The starting design was a 126-residue nanobody set against a prevent-host-death protein from Curtobacterium.

Target sequence: MTRRDGKPLVLTTKERSDDDEAVLDIAAQLIAAVTVNEHLPLHDRLAIPYPWLKMLSRADQQQFAREIVDVARGSFSLRQPRRLLLEMQAWRNSAEAIAAGWETTEPELLDEPVVVEKP

Starting nanobody: QVQLVESGGGLVQAGGSLRLSCAASGRIFRGYASGWFRQAPGKEREIVGAIGRKGDTTYYADSVRGRVTISRDYAQNTVYLQMNSLKPEDTAVYYCAALPASIPPSELTADDALYWGQGTQVTVSS

Backbone model:
């Protein structure tokens, strides 16, 4: 398909288009965090757009700050920007698990195998 | 960053059982789904089963359905694969993977994996 101005068009899925927008939003927030409020540690600056970070321990917040910048640099360098999105989602999911108390839940020890059928 | 270390593989007689463990480093692993894959010599890596990040949704490949169970221990940051009624056809290197939580376990493939373990050998003798 060609637009009225003669430029070629790209057909893509809605999921891929939404993912690309989410990645750009994350990149913009990372750039803003790195360049604004430089008197604060990076993990405190990142907690402004991502307040769920405060559910993590201080050590985990610091680890997030170190790793997410490296993931962003690596994923864009490899032209795999969705990796940044997936990593951010995993960190948010980890914060949700802590808020829900999963790390204090004792696992059930299975004495017998449990058979689960695919629906 | 997540590092995954599998253990529990070995040699077992047909009909026997094994429990594989996947210990993860890094608390971010709780933010991922997880799964077990296997690769026999000369074959492509194939899914054995997957479990969602919450542990409430599972998927098992037809070749192992009814014989395996995947479970998670969030306190230990570990995922398990219990295998029963083992067959010689189950002989392979078994790999643990961290997988996107946004994809249902039934739709996950090896190409979705974000982190892999080193693998553990399972050999089932007749």
């Amino acid at each position: 398909m060609t637009r009225r101005d003669g430029k070629p068009l790209v057909l893509t899925t809605k999921e891929r288009s939404d993912d690309d927008e989410a990645v750009l939003d994350i990149a913009a927030q990372l750039i803003a965090a790195v360049t604004v409020n430089e008197h604060l540690p990076l993990h405190d600056r990142l907690a402004i757009p991502y307040p769920w970070l405060k559910m993590l321990s201080r050590a985990d917040q610091q680890q997030f700050a170190r790793e997410i910048v490296d993931v962003a640099r690596g994923s864009f360098s490899l032209r795999q920007p969705r990796r940044l999105l997936l990593e951010m989602q995993a960190w948010r999911n980890s914060a949700e698990a802590i808020a829900a108390g999963w790390e204090t839940t004792e696992p059930e020890l299975l004495d017998e195998p449990v058979v689960v059928e695919k629906p | 960053q997540v590092q995954l270390v599998e253990s529990g593989g070995g040699l077992v007689q047909a009909g026997g059982s094994l429990r594989l463990s996947c210990a993860a480093s890094g608390r971010i692993f709780r933010g991922y789904a997880s799964g077990w894959f296997r690769q026999a010599p000369g074959k492509e890596r194939e899914i054995v089963g997957a479990i969602g990040r919450k542990g409430d949704t599972t998927y098992y490949a037809d070749s192992v359905r009814g014989r395996v169970t995947i479970s998670r221990d969030y306190a230990q940051n570990t995922v398990y694969l219990q295998m029963n009624s083992l067959k010689p056809e189950d002989t392979a290197v078994y790999y643990c993977a961290a997988l996107p939580a946004s994809i249902p376990p039934s739709e996950l493939t090896a190409d979705d994996a974000l982190y892999w373990g080193q693998g553990t050998q399972v050999t089932v003798s007749s």

Residues are numbered sequentially along each chain, not by an antibody scheme. The nanobody's CDR1 loop lay along the target helix carrying Glu87, Ala90 and Asn93, with CDR2 near the target's Glu96 and Trp102 and CDR3 near its Arg83 and Leu86. Every structure and binding change described here was computed, and none was observed in an experiment.

The first mutant combined Tyr59 to Leu with Tyr115 to Phe. Tyr59 had no steady contact, while Tyr115 hydrogen-bonded to the target's Arg83 and Glu87. Given these mutations, predicted binding dropped sharply, and no reliable pose emerged. Phenylalanine lacks the hydroxyl for such bonds, a plausible cause, though neither mutation was tested alone.

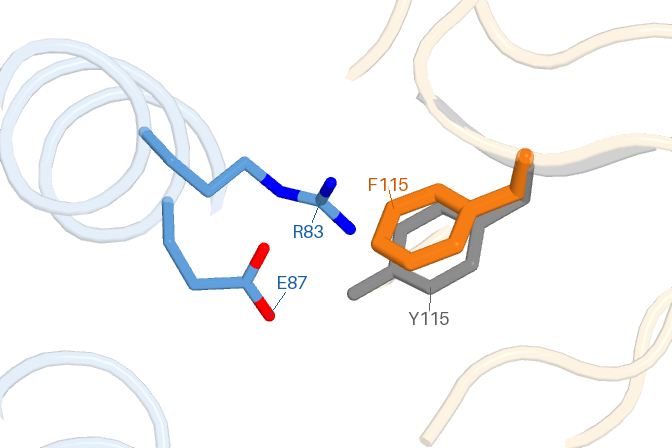
Tyr115 to Phe, overlaid on the earlier pose beside target Arg83 and Glu87, with the old side chain gray, the new one orange and target residues blue. These views use one predicted model apiece and draw its polar contacts as dashes; the text follows the consensus of the predictions, so the two can differ.

Next came Arg53 to Trp with Pro100 to Ala. Arg53 rested on the target's Asn93 and formed a salt bridge with Glu96, and Pro100 touched its Leu86. This mutant was predicted to perform far worse than the running best, still the starting design. It had no dependable placement, and either the lost charge or a looser CDR3 could have been responsible.

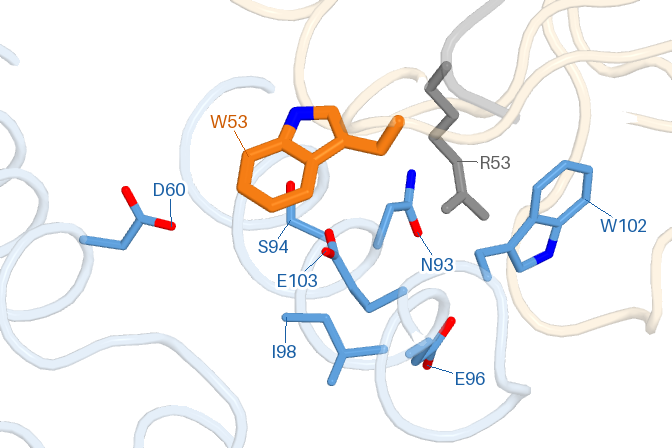
Arg53 to Trp, with target residues including Asn93, Glu96 and Trp102.

Arg30 to Lys was paired with Pro105 to Val. Arg30 made a salt bridge to the target's Glu103, and Pro105 had no lasting contact. Set against the running best, the mutant was a stronger predicted binder, and both mutations were kept. Lys30 preserved the bridge and packed against target Ser94 and Glu103, while Val105 met target Val116. CDR2 also engaged that strand, with Asp56 bonding backbone to backbone with target Val114, and Thr57 and Thr58 touching target Val116 and Pro113. This added patch probably helped.

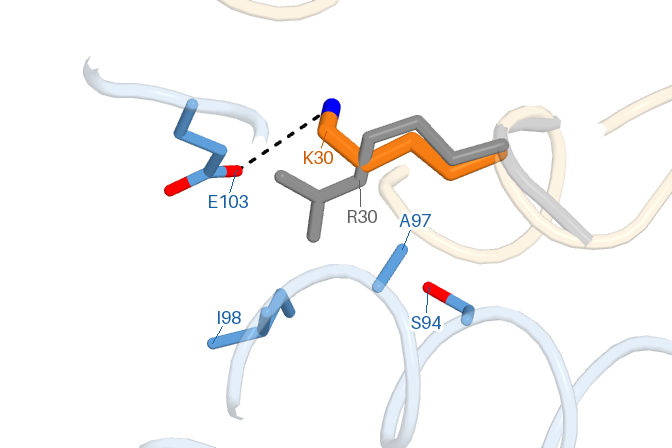
Arg30 to Lys, with target Ser94, Ala97, Ile98 and Glu103.

Two glycines changed next, Gly31 to Phe and Gly55 to Leu. The backbone of Gly31 hydrogen-bonded to the target's Asn93, while Gly55 only grazed its Pro113. With this pair, the nanobody was expected to bind much worse, and it could not be placed with confidence. Glycine allows close approaches and unusual backbone angles, so either loop may have resisted the bulk.

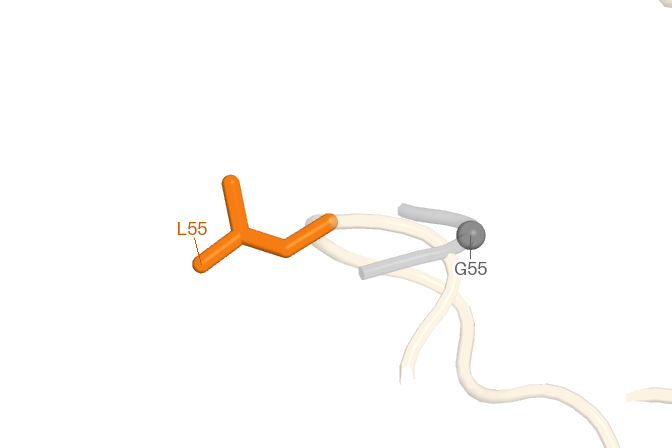
Gly55 to Leu, overlaid on the earlier pose, with no target residue near enough to draw.

Ala33 to Ser came with Thr58 to Met. Ala33 had no regular partner, whereas Thr58 touched the target's Pro113 and made backbone hydrogen bonds with its Val114 and Val116. Predicted binding rose, and this mutant became the running best. Ser33 still had no steady contact, and Met58 kept the same partners. The nanobody's Tyr74 gained a contact with target Pro107, while Ala75 lost one with target Glu103. These small shifts do not explain the gain.

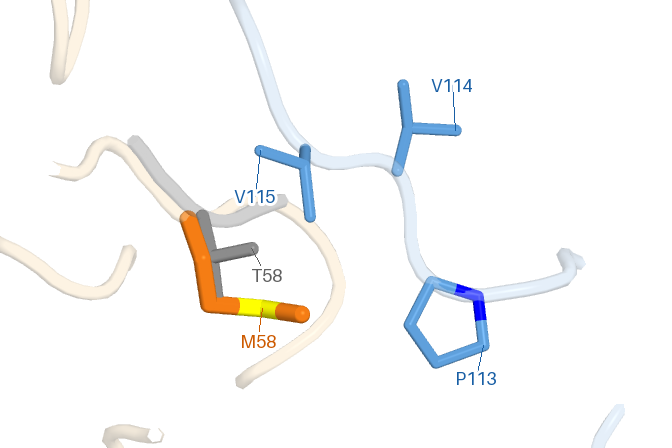
Thr58 to Met, with target Pro113, Val114 and Val115.

Another mutant carried Gly55 to Ile and Thr57 to Trp. Gly55 skimmed the target's Pro113, and Thr57 leaned on its Val116. In the model, it performed far worse than the running best. The nanobody took a different pose, with Ile55 against target Leu56, Asp60, Trp91 and Ser94, and Trp57 against target Ser94, Ala97 and Trp102, hydrogen-bonding to the serine. The larger side chains may not have fitted beside the strand.

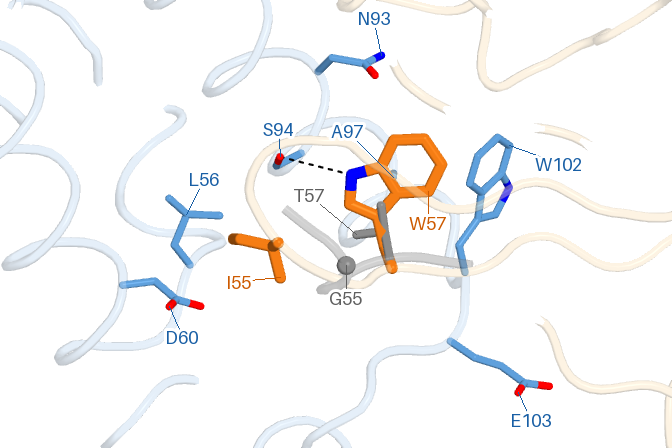
Thr57 to Trp and Gly55 to Ile, with the old binder overlaid on the new pose near target Leu56, Asp60, Ser94 and Trp102.

Gly31 to Ser was tried with Leu114 to Arg. Gly31 bonded to the target's Asn93, and Leu114 packed on its Arg83 and Leu86, with a backbone bond to the arginine. The mutant was a much weaker predicted binder and had no convincing pose. Arg114 might have repelled target Arg83, or even serine might have been too large at position 31.

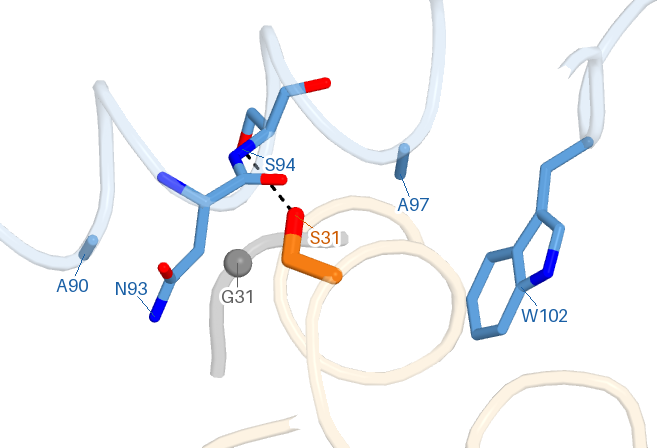
Gly31 to Ser, with target residues including Ala90, Asn93 and Ser94.

Lys54 to Gln and Asp56 to Met followed. Lys54 lay against the target's Trp102, and Asp56 paired with the backbone of its Val114. Given both, the nanobody was expected to bind far worse. Each position kept its contact, and Met56 added target Leu109 and Leu110. However, Lys30 lost its salt bridge to target Glu103, and Ser106 left target Val116. The new hydrophobic packing apparently could not offset those losses.

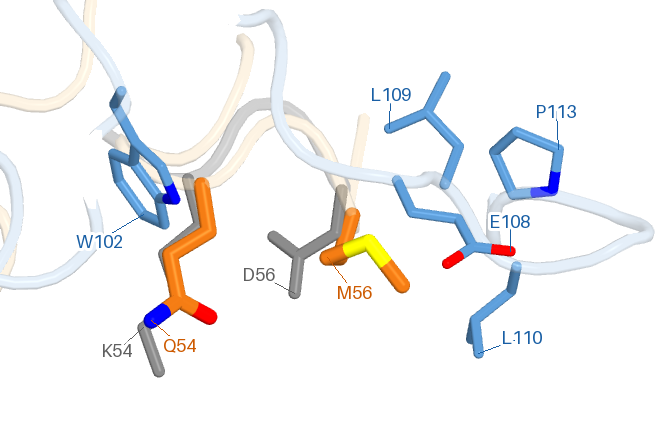
Asp56 to Met and Lys54 to Gln, with target residues including Trp102, Leu109 and Leu110.

Then came Tyr59 to Asn with Pro100 to Lys. By now Tyr59 touched the target's Lys118, while Pro100 still sat on its Leu86. Computed binding fell steeply, leaving no trustworthy pose. A flexible, charged lysine seems a poor partner for leucine, but losing the tyrosine ring could also have mattered.

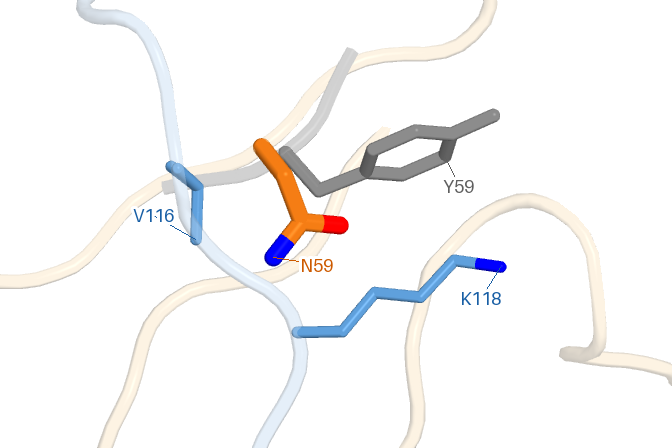
Tyr59 to Asn, with target Val116 and Lys118.

Tyr32 to Arg was combined with Thr57 to Arg. Tyr32 hydrogen-bonded to the target's Glu87 and covered its Ala90, and Thr57 touched its Val116. The mutant performed far worse than the running best in the prediction, with no credible placement. Arginine can pair with glutamate, but both mutations put charge against small nonpolar side chains, which may have been costly.

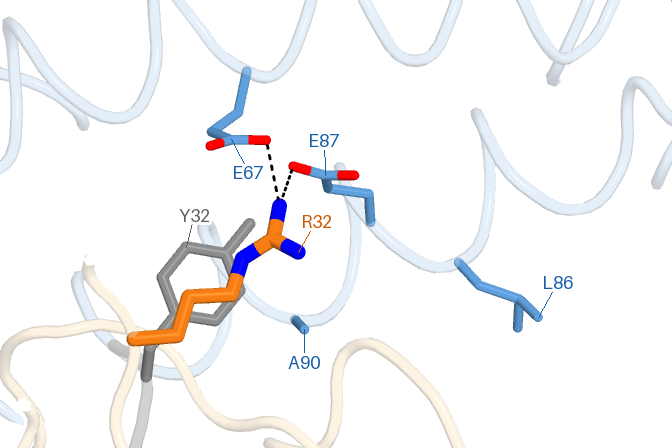
Tyr32 to Arg, with target Glu67, Leu86, Glu87 and Ala90.

Ile28 to Phe came with Asp56 to Glu. Ile28 nestled against the target's Glu87, Ala90 and Trp91, and Asp56 bonded to the backbone of its Val114. Set against the running best, this was a weaker predicted binder. Glu56 kept its bond, but Phe28 shifted to target Asp60 and Trp91, with a backbone bond to Ser94. Lys30 and Gly31 picked up contacts, yet Arg27 lost its bond to target Ser94, Lys30 its salt bridge, and Ser106 its contact with target Val116. The bigger ring may have nudged CDR1 out of position.

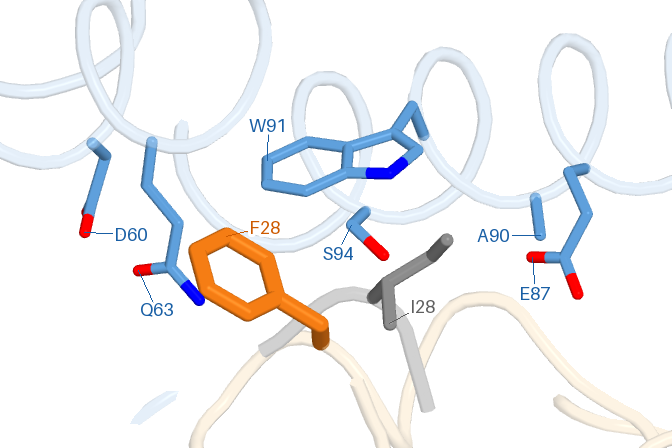
Ile28 to Phe, with target residues including Asp60, Glu87, Ala90 and Trp91.

Arg53 to Trp then returned alone, again replacing the arginine that touched the target's Asn93 and bridged to its Glu96. This time the nanobody was expected to bind better, and the mutation was carried forward. Trp53 packed against target Asn93, Glu96 and Trp102, and Ala75 regained target Glu103, though Gln1 and Leu114 each gave up an interaction. The broad ring was probably worth more here than the salt bridge. That casts suspicion on Pro100 to Ala in the earlier pair, although the background had also changed.

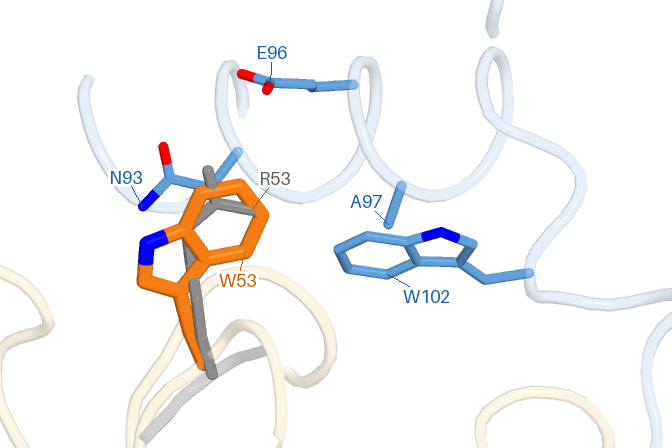
Arg53 to Trp, with target Asn93, Glu96, Ala97 and Trp102.

Leu114 to Phe changed a residue that now touched only the target's Arg83. Predicted binding dropped. Phe114 reached both Arg83 and Leu86, but Lys30 slipped off target Ser94, Ala75 lost target Glu103, and Asp73 came near the like-charged target Glu106. A local gain seems to have disturbed the fit elsewhere.

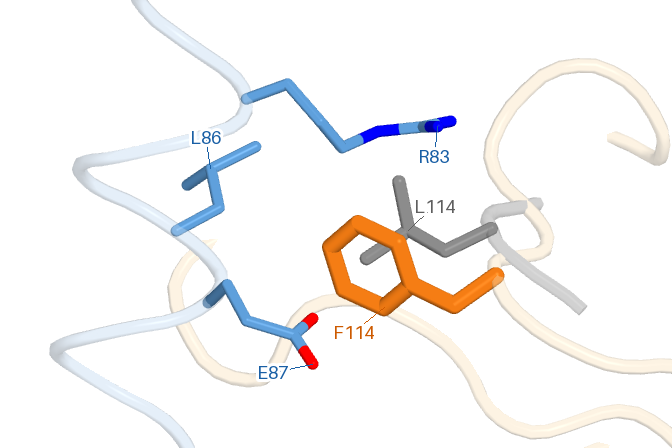
Leu114 to Phe, with target Arg83, Leu86 and Glu87.

Gly31 to Pro was paired with Met58 to Phe. Both original residues bonded through their backbones, Gly31 to the target's Asn93 and Met58 to its Val114 and Val116. The mutant performed far worse than the running best in the model and found no reliable pose. Proline restricts the backbone and lacks an amide hydrogen, while phenylalanine may have crowded the strand.

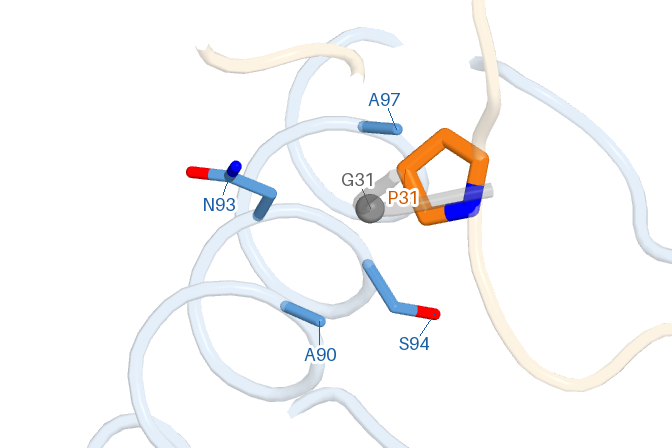
Gly31 to Pro, with target Ala90, Asn93, Ser94 and Ala97.

Lys54 to Trp and Met58 to Ile altered the residues lying against the target's Trp102 and along its strand, respectively. This mutant was a far weaker predicted binder, and its placement was uncertain. Branching at position 58 is an unconvincing cause, since threonine had been tolerated there. Bulk or lost charge at position 54 is possible, but was not isolated.

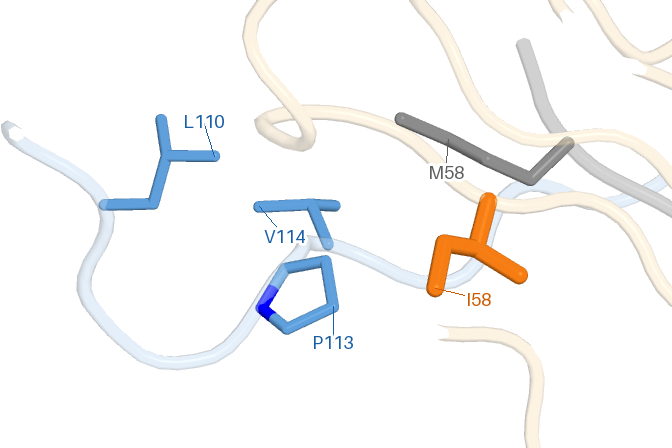
Met58 to Ile, with target Leu110, Pro113 and Val114.

Gly31 to Leu was tested alone, replacing the glycine bonded to the target's Asn93. With it, the nanobody was expected to bind much worse, and no dependable pose was found. Phenylalanine, serine and proline had all appeared here in much poorer mutants too, suggesting that this spot against the helix leaves little room for a side chain.

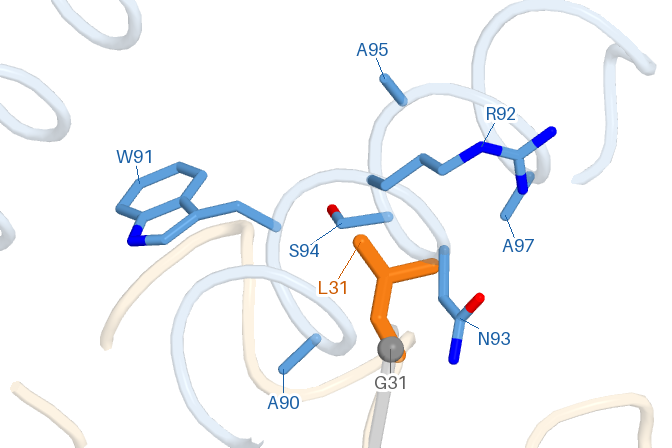
Gly31 to Leu, overlaid on the earlier pose near target Ala90, Asn93, Ser94 and Ala97.

The best design overall carried Arg30 to Lys, Ala33 to Ser, Arg53 to Trp, Thr58 to Met and Pro105 to Val. It was predicted to bind far better than the start, with a confidently modelled interface.

Final nanobody: QVQLVESGGGLVQAGGSLRLSCAASGRIFKGYSSGWFRQAPGKEREIVGAIGWKGDTMYYADSVRGRVTISRDYAQNTVYLQMNSLKPEDTAVYYCAALPASIPVSELTADDALYWGQGTQVTVSS

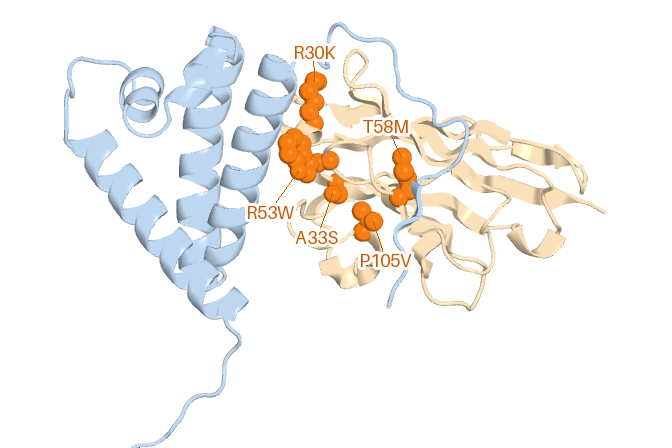
The final complex, with the target pale blue, the binder pale orange and the mutated side chains as orange spheres.

For this target, the predictions favor a close-fitting CDR1: positive side chains at 27 and 30 for the target's Asp60 and Glu103, isoleucine at 28 against its Ala90 and Trp91, and glycine at 31. Tyrosines at 32 and 115 supply hydrogen bonds to target Glu87. In CDR2, they favor tryptophan at 53 against target Asn93, Glu96 and Trp102, and backbone pairing from Met58 to the target's Val114 to Val116 strand, with Thr57 and Val105 packing alongside. The clearest things to avoid are replacing Gly31 and putting phenylalanine at 114. On the weaker evidence of paired mutations, the predictions also favor keeping Lys54, Gly55, Asp56, Tyr59 and Pro100, and avoiding bulk at 57.